Tuning a nanobody against a Halomonas histidine kinase

The starting design is a 122-residue nanobody set against a largely helical surface of a multi-sensor hybrid histidine kinase from Halomonas, whose sequence here may cover just one domain. Every structure and binding outcome below comes from a prediction model, not from measurement.

Target sequence: MTLPLESLREFDIDAGLVYADGDQELYLEVLAMFHEQLTTEFAGLPQRLRTDITTDLARQAHTLKGSASSVGATHIAAAAQVIDQQIKEGKTSLEVELLDRLHASIQSALHELNSVL

Starting nanobody: QVQLQESGGGLVQAGGSLRLSCAASGNTIFLQNTGWYRQAPGKEREFVASINILDRTNYADSVKGRFTISRDNAKNTVYLQMNSLKPEDTAVYYCAVSEALIARSSDDYDYWGQGTQVTVSS

Predicted complex (target, then binder):
């Protein structure tokens, strides 16, 4: 295995374990799935959100919010929530600072996940 | 607006089989964490089966061994195969989807379908 989960700064482990009903092995598997999402489905999402907001991009932002929340990735979830809400409100452009914050949170989370998975 | 659509319900004789399907209208969400619930007249909605993004499944005791939940990621569709149906399986069946990677209870589901009637005659 790897470093203790409680050393992660980007993940609220207690919150994530509530979703996993306390099953640490399941939680680790779900974290691995989230890692895969961040490197595939969500790869480059903050940059793609700087351009035209398509229906598919809107769906990806919404899904990222839900996925991040369920694993306790609180910084990603917070940024994705703001993005999701603004898109639902019909905004045609998103603030660069918000997208940069999402990007930084994703990169920090990936760094931590690479160390424990 | 997310809308889930169930299909495959109908009238069937006891001992028969049905296959229910659940899909999101226009592929608006991924069916990552999906559950099936049912409600008979005058009764509370009850859990039937669930499948998470890792294909881990759970079943109510009353349907174990008879019902199978599965997901086709290419079609973004979740199925409930119902075999050896009994009159007590008669209910409206609802699919539900959670934005979370794991859902623990009915309160964790964000979207619910309109339901499909399953009637099992003796």
């Amino acid at each position: 295995m790897t470093l203790p989960l409680e050393s992660l700064r980007e993940f609220d482990i207690d919150a994530g374990l509530v979703y996993a009903d306390g099953d640490q092995e399941l939680y680790l598997e779900v974290l691995a799935m989230f890692h895969e999402q961040l490197t595939t489905e969500f790869a480059g999402l903050p940059q793609r959100l700087r351009t035209d907001i398509t229906t598919d991009l809107a769906r990806q932002a919404h899904t990222l919010k839900g996925s991040a929340s369920s694993v306790g990735a609180t910084h990603i979830a917070a940024a994705a929530q703001v993005i999701d809400q603004q898109i639902k409100e019909g905004k045609t452009s998103l603030e660069v600072e918000l997208l940069d914050r999402l990007h930084a949170s994703i990169q920090s989370a990936l760094h931590e996940l690479n160390s424990v998975l | 607006q997310v809308q889930l659509q169930e299909s495959g319900g109908g009238l069937v004789q006891a001992g028969g089989s049905l296959r229910l399907s659940c899909a999101a209208s226009g592929n608006t969400i991924f069916l990552q964490n999906t559950g099936w619930y049912r409600q008979a007249p005058g009764k509370e909605r009850e859990f039937v089966a669930s499948i998470n993004i890792l294909d881990r499944t759970n079943y109510a005791d009353s349907v174990k061994g008879r019902f199978t939940i599965s997901r086709d990621n290419a079609k973004n569709t979740v199925y409930l195969q119902m075999n050896s149906l009994k009159p007590e399986d008669t209910a409206v069946y609802y699919c539900a989807v959670s934005e979370a990677l794991i859902a623990r209870s009915s309160d964790d589901y964000d979207y619910w379908g309109q339901g499909t009637q399953v009637t099992v005659s003796s």

Residues are numbered sequentially along each chain, without an antibody numbering scheme. In CDR3, the binder's Leu101 rests against the target's Val30, Phe34 and Ser67, and its backbone hydrogen bonds to target Ser70. Binder Ile102 and Arg104 cover the neighboring target patch of Val18, Tyr19 and Ala20. In CDR2, Ile53 and Leu54 meet the target's Met33, while Arg56 leans on target Leu26 and forms a salt bridge with target Glu29. CDR1 reaches the target's Glu41 through Phe30. Each design mutates the running best and is compared with it.

Design 1. With I102M, predicted binding to the target rises. This CDR3 side chain still meets the target's Tyr19 and Val30, but trades Ala20 for Ser70. Binder Leu101 loses its backbone hydrogen bond to target Ser70 while reaching Met33 and Gln37, and binder Leu54 picks up target Leu26. Flexible, unbranched methionine may let the loops settle more snugly. This becomes the running best.

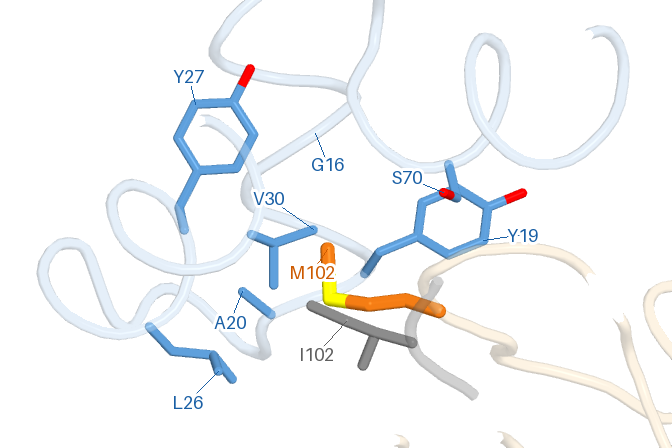
I102M, with the old side chain in gray, the new one in orange, and target residues including Tyr19, Val30 and Ser70 in blue. The close-ups each come from a single predicted structure, whose polar contacts are dashed; the text counts only contacts that most of the models share.

Design 2. A quick pass on D108Y suggests that it badly hurts predicted binding. The CDR3 aspartate only grazes the target's Tyr19, yet with tyrosine the model cannot place the binder reliably. So faint a contact doesn't explain the loss, though the aspartate may help shape the loop. Asp108 stays.

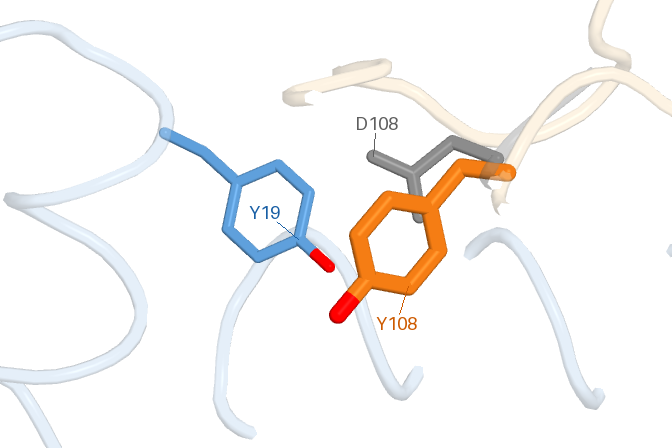
D108Y near target Tyr19, with the variant laid onto the earlier design's pose.

Design 3. Modeling suggests that, upon N58K, the binder gains affinity for the target. The CDR2 asparagine hardly reaches Asp21, in a target loop, whereas lysine forms a salt bridge with it. Its extra length and positive charge seem well matched to this acidic spot. Lys58 joins Met102 in the running best.

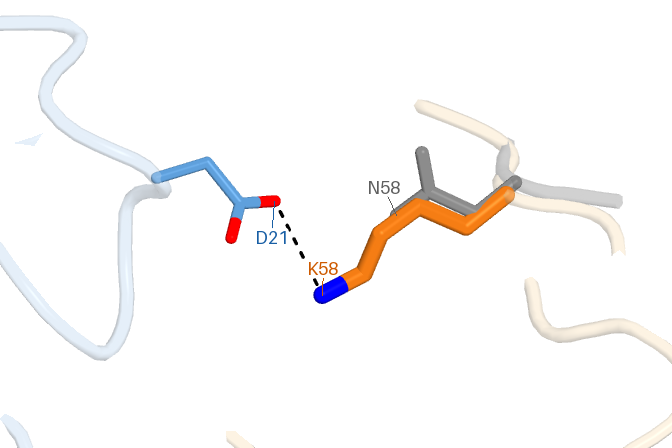
N58K beside the target's Asp21.

Design 4. In the L54F/L101I variant, the binder's predicted hold on the target is stronger. In CDR2, Leu54 touches the target's Leu26 and Glu29, and phenylalanine extends that to hydrophobic Val30 and Met33. In CDR3, Ile101 keeps the leucine's partners, target Val30, Met33, Phe34, Gln37 and Ser67, including a backbone hydrogen bond to Ser67. Binder Thr28 gains a backbone hydrogen bond to target Arg59, and Met102 swaps its packing against target Ser70 for another such bond. Broader hydrophobic coverage is a plausible reason, but neither mutation can be credited alone. Both carry forward.

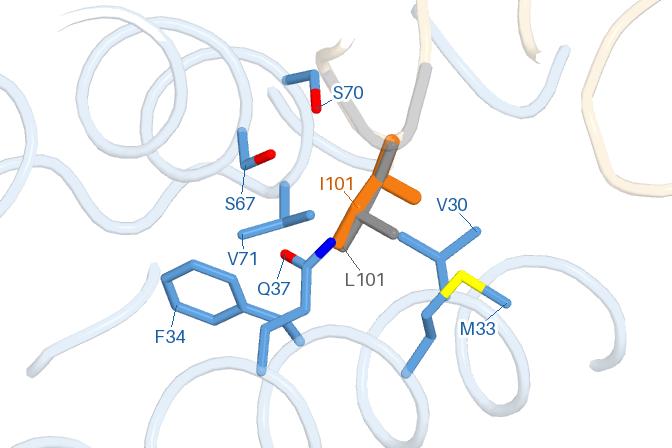
L101I among target residues including Val30, Met33, Phe34, Gln37 and Ser67.

Design 5. When S106A is applied, the grip on the target is expected to stay about the same. Neither serine nor alanine at this CDR3 position makes a lasting contact, so the hydroxyl appears dispensable. The running best keeps Ser106.

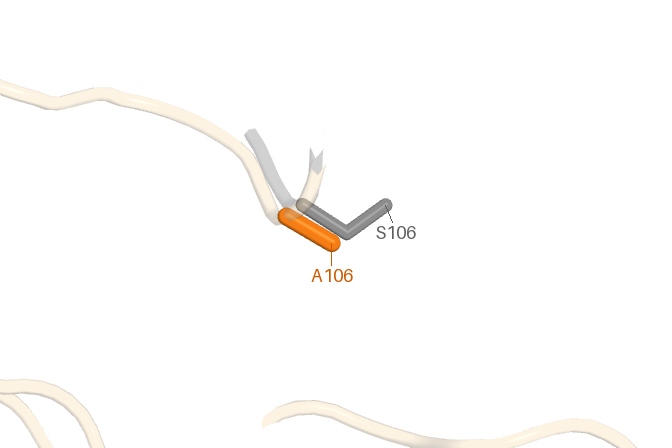
S106A, with no target residue close enough to be drawn.

Design 6. Given I29E, predicted binding drops. The binder's Ile29, in CDR1, brushes the target's Arg59, but glutamate finds no stable partner despite having the complementary charge. Binder Thr28 loses its bond to Arg59, while binder Glu99 gains a hydrogen bond to target Thr63. The isoleucine may help position CDR1, and it stays.

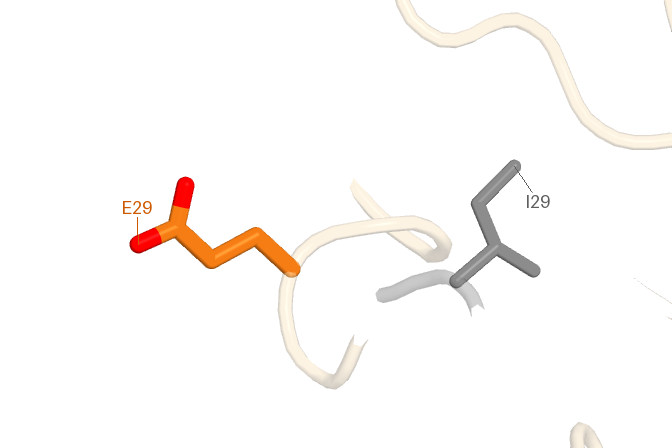
I29E, with the old binder laid onto the new pose and no target residue near enough to draw.

Design 7. A quick pass on Q32L/R104L finds the pair roughly neutral for predicted binding. CDR1 position 32 makes no consistent contact with either side chain. In CDR3, Arg104 lies against the target's Val18 and Tyr19, and leucine retains only Tyr19. Binder Thr28's bond to target Arg59 disappears too, which suggests that it is not essential. Neither mutation is kept.

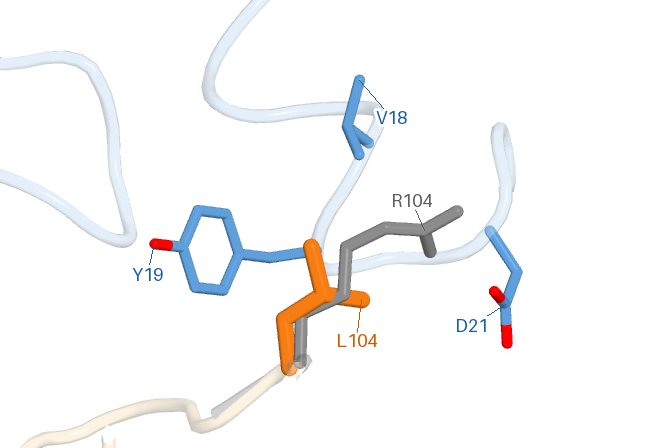
R104L alongside the target's Val18, Tyr19 and Asp21.

Design 8. Modeling suggests that, upon E99I, the binder loses a great deal of affinity. In the running best, CDR3's Glu99 forms a salt bridge with the target's Arg59. Isoleucine cannot do that and rests against target Thr63 instead, and binder Thr28 also lets go of Arg59. A nonpolar contact seems a poor substitute for the charge pair, so Glu99 remains.

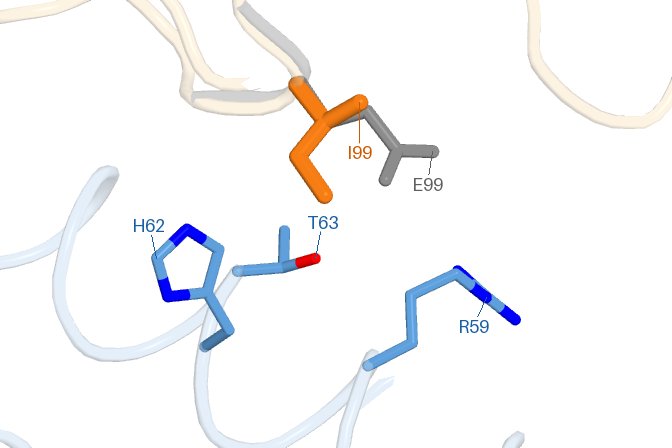
E99I near the target's Arg59, His62 and Thr63.

Design 9. In the F54K variant, the modeled hold on the target is essentially unchanged. Lysine gives up the ring's contacts with target Val30 and Met33, but still lies along Leu26 and Glu29 and adds a salt bridge to that glutamate. The bond from binder Thr28 to target Arg59 is lost. Charge pairing may make up for the smaller hydrophobic footprint, but with no gain, Phe54 stays.

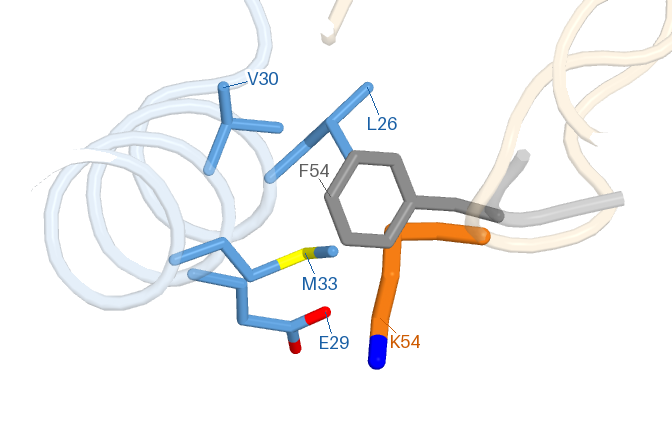
F54K with the target's Leu26, Glu29, Val30 and Met33.

Design 10. When R104L/S106A is applied, predicted binding should persist at about the same level. This time Leu104 preserves the arginine's contacts with target Val18 and Tyr19, while position 106 remains out of steady contact. Since S106A is neutral alone, Arg104 probably contributes through its hydrocarbon stem more than its charge. The running best is unchanged.

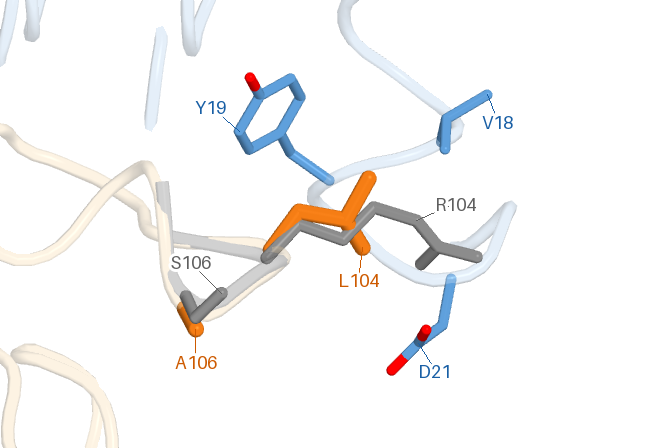
R104L/S106A, shown with the target's Val18, Tyr19 and Asp21.

Design 11. With R56E, predicted binding falls. In the running best, this CDR2 arginine forms a salt bridge with the target's Asp23 and leans on Leu26. Glutamate keeps the Leu26 contact but loses the bridge, and brings negative charge to an already acidic area. That points to charge as the cause, and Arg56 is retained.

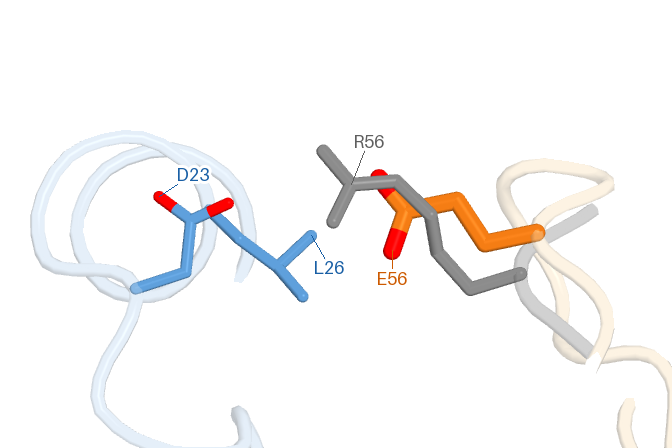
R56E beside the target's Asp23 and Leu26.

Design 12. A quick pass on I29Y indicates weaker predicted binding. Tyrosine exchanges the isoleucine's light touch on target Arg59 for an equally faint one on target Glu41. As with I29E, binder Thr28 loses its bond to Arg59 and binder Glu99 gains one to target Thr63. Such different replacements acting alike suggest a structural role for the binder's Ile29, though the contacts don't establish it. The isoleucine is kept.

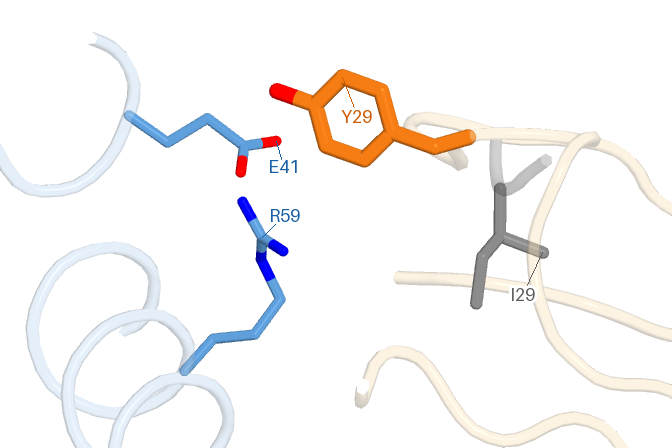
I29Y with the target's Glu41 and Arg59, the old binder laid onto the new pose.

Design 13. Modeling suggests that, upon K58V, the binder loses affinity. Short, uncharged valine makes no sustained contact, so the salt bridge to the target's Asp21 goes, as does binder Thr28's bond to target Arg59. Together with the earlier asparagine, this argues for a long, positive side chain here. Lys58 stays.

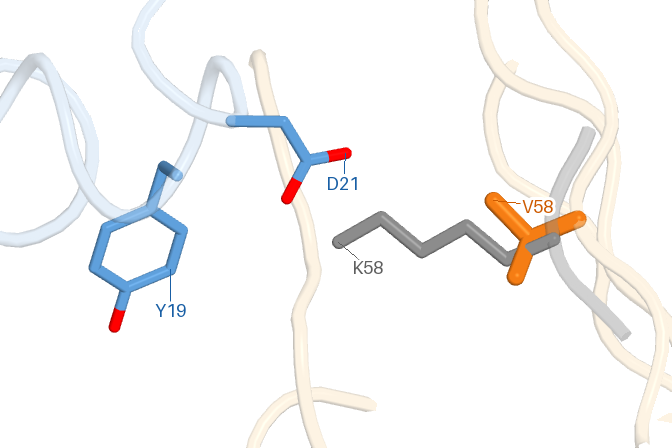
K58V near the target's Tyr19 and Asp21.

Design 14. In the A103P/Y111K variant, the predicted hold on the target is far weaker. Both CDR3 residues start with marginal contacts, Ala103 with target Tyr19 and Tyr111 with target Arg59, and the variant has no dependable modeled placement. Proline could distort the loop, or lysine could repel Arg59, but the two effects cannot be separated. Both mutations are dropped.

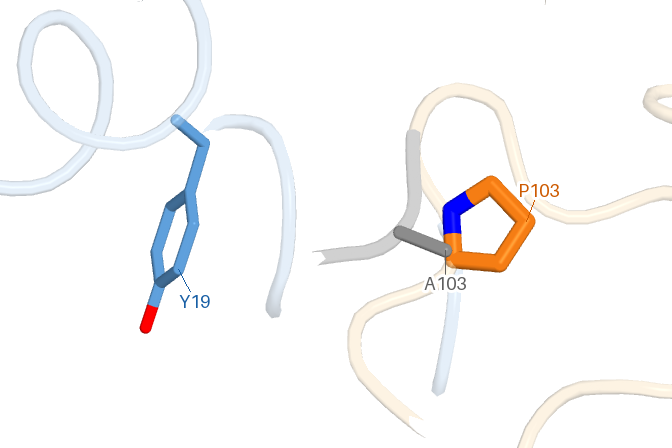
A103P next to the target's Tyr19.

Design 15. When A100D is applied, binding is expected to weaken sharply. CDR3's Ala100 sits against Gly66 in a target helix. Aspartate keeps that contact, while binder Glu99 gains a hydrogen bond to target Thr63, Ile101 reaches target Val71, and Thr28 releases target Arg59. Glycine lets a partner come very close to the helix backbone, probably leaving little room or water for a carboxylate. Ala100 is retained.

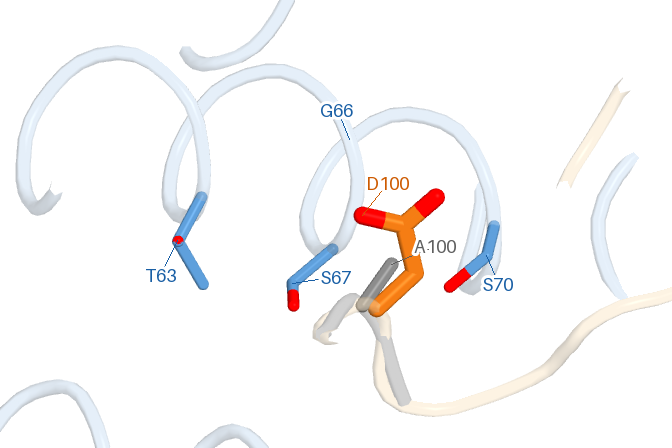
A100D facing the target's Thr63, Gly66, Ser67 and Ser70.

Design 16. Given F54S/Y111T, predicted binding declines. Serine replaces the ring's packing against target Leu26, Glu29, Val30 and Met33 with a hydrogen bond to Glu29, and Thr111 loses the tyrosine's slight contact with target Arg59. The backbone bonds from binder Thr28 and Met102 vanish, while binder Glu99 gains a bond to target Thr63. Serine may be too short to cover the surface as phenylalanine or lysine does, but Y111T could also contribute. Neither is adopted.

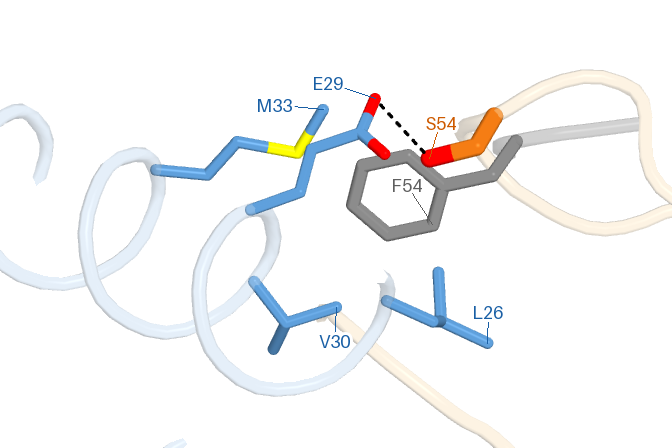
F54S with the target's Leu26, Glu29, Val30 and Met33.

Design 17. A quick pass on A100H suggests that it hurts predicted binding. Like alanine, histidine sits against the target's Gly66. Binder Ile101 again reaches target Val71, and Thr28 again loses target Arg59. Crowding would account for both larger residues tried here, with charge perhaps explaining why aspartate fares worse still. Alanine stays.

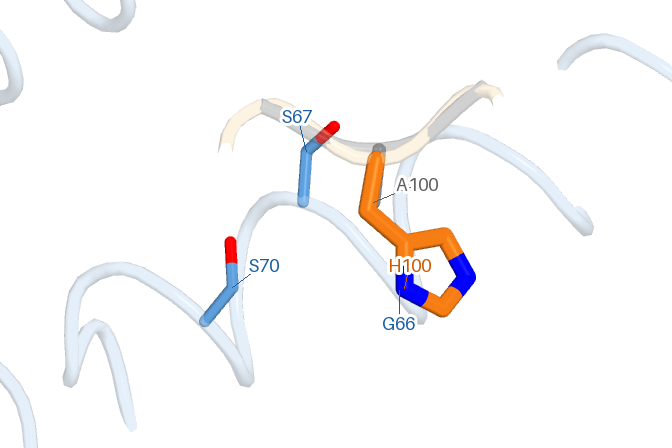
A100H facing the target's Gly66, Ser67 and Ser70.

Design 18. Modeling suggests that, upon E99Q, the binder's affinity falls. Glutamine has nearly the shape of glutamate but no charge, and it trades the salt bridge with target Arg59 for glancing contacts with Thr63 and Ser67. Binder Thr28 loses Arg59 as well. The setback is smaller than with isoleucine, but both results imply that the negative charge matters. Glu99 is kept.

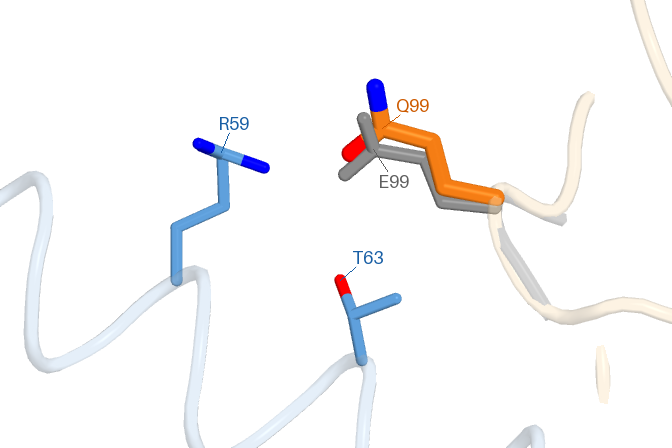
E99Q near the target's Arg59 and Thr63.

The overall best is design 4, which carries L54F/N58K/L101I/I102M. It is predicted to bind far better than the starting design, although confidence in its modeled interface is only moderate.

Final nanobody: QVQLQESGGGLVQAGGSLRLSCAASGNTIFLQNTGWYRQAPGKEREFVASINIFDRTKYADSVKGRFTISRDNAKNTVYLQMNSLKPEDTAVYYCAVSEAIMARSSDDYDYWGQGTQVTVSS

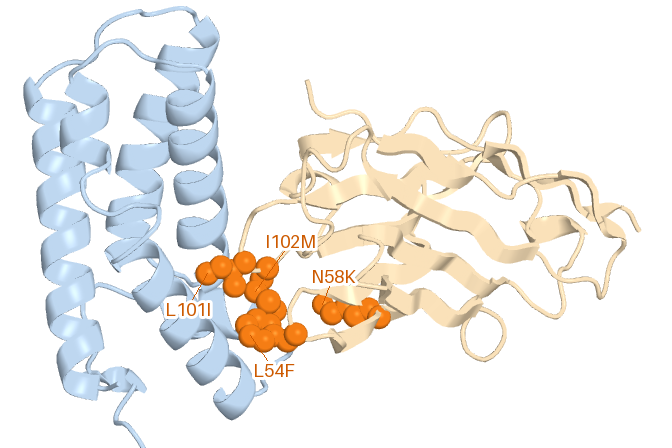
The whole final complex, with the target in pale blue, the binder in pale orange, and side chains that differ from the start as orange spheres.

For this target, the predictions favor a hydrophobic center flanked by matched charges. The binder's Ile101 and Met102 cover the target's Tyr19, Val30, Met33 and Phe34, with backbone hydrogen bonds to Ser67 and Ser70. Binder Ile53 adds to the contact with Met33, and position 54 does well with either phenylalanine or a lysine that pairs with target Glu29. Around that center, the predictions favor positive residues at binder positions 56 and 58, facing the target's Asp23 and Asp21, and glutamate at 99, facing its Arg59. Binder position 100 does best with a small alanine against target Gly66, and Asp110 meets the target's His62, though that contact goes untested.

There is more freedom at binder position 104, where arginine or leucine can lie against target Tyr19, and at 106, which accepts serine or alanine. The predictions argue against removing or reversing the flanking charges, or adding bulk or charge at position 100. They also favor leaving the binder's Ile29 and Asp108 in place and avoiding the A103P/Y111K pair, since residues that hardly touch the target can still be costly to change.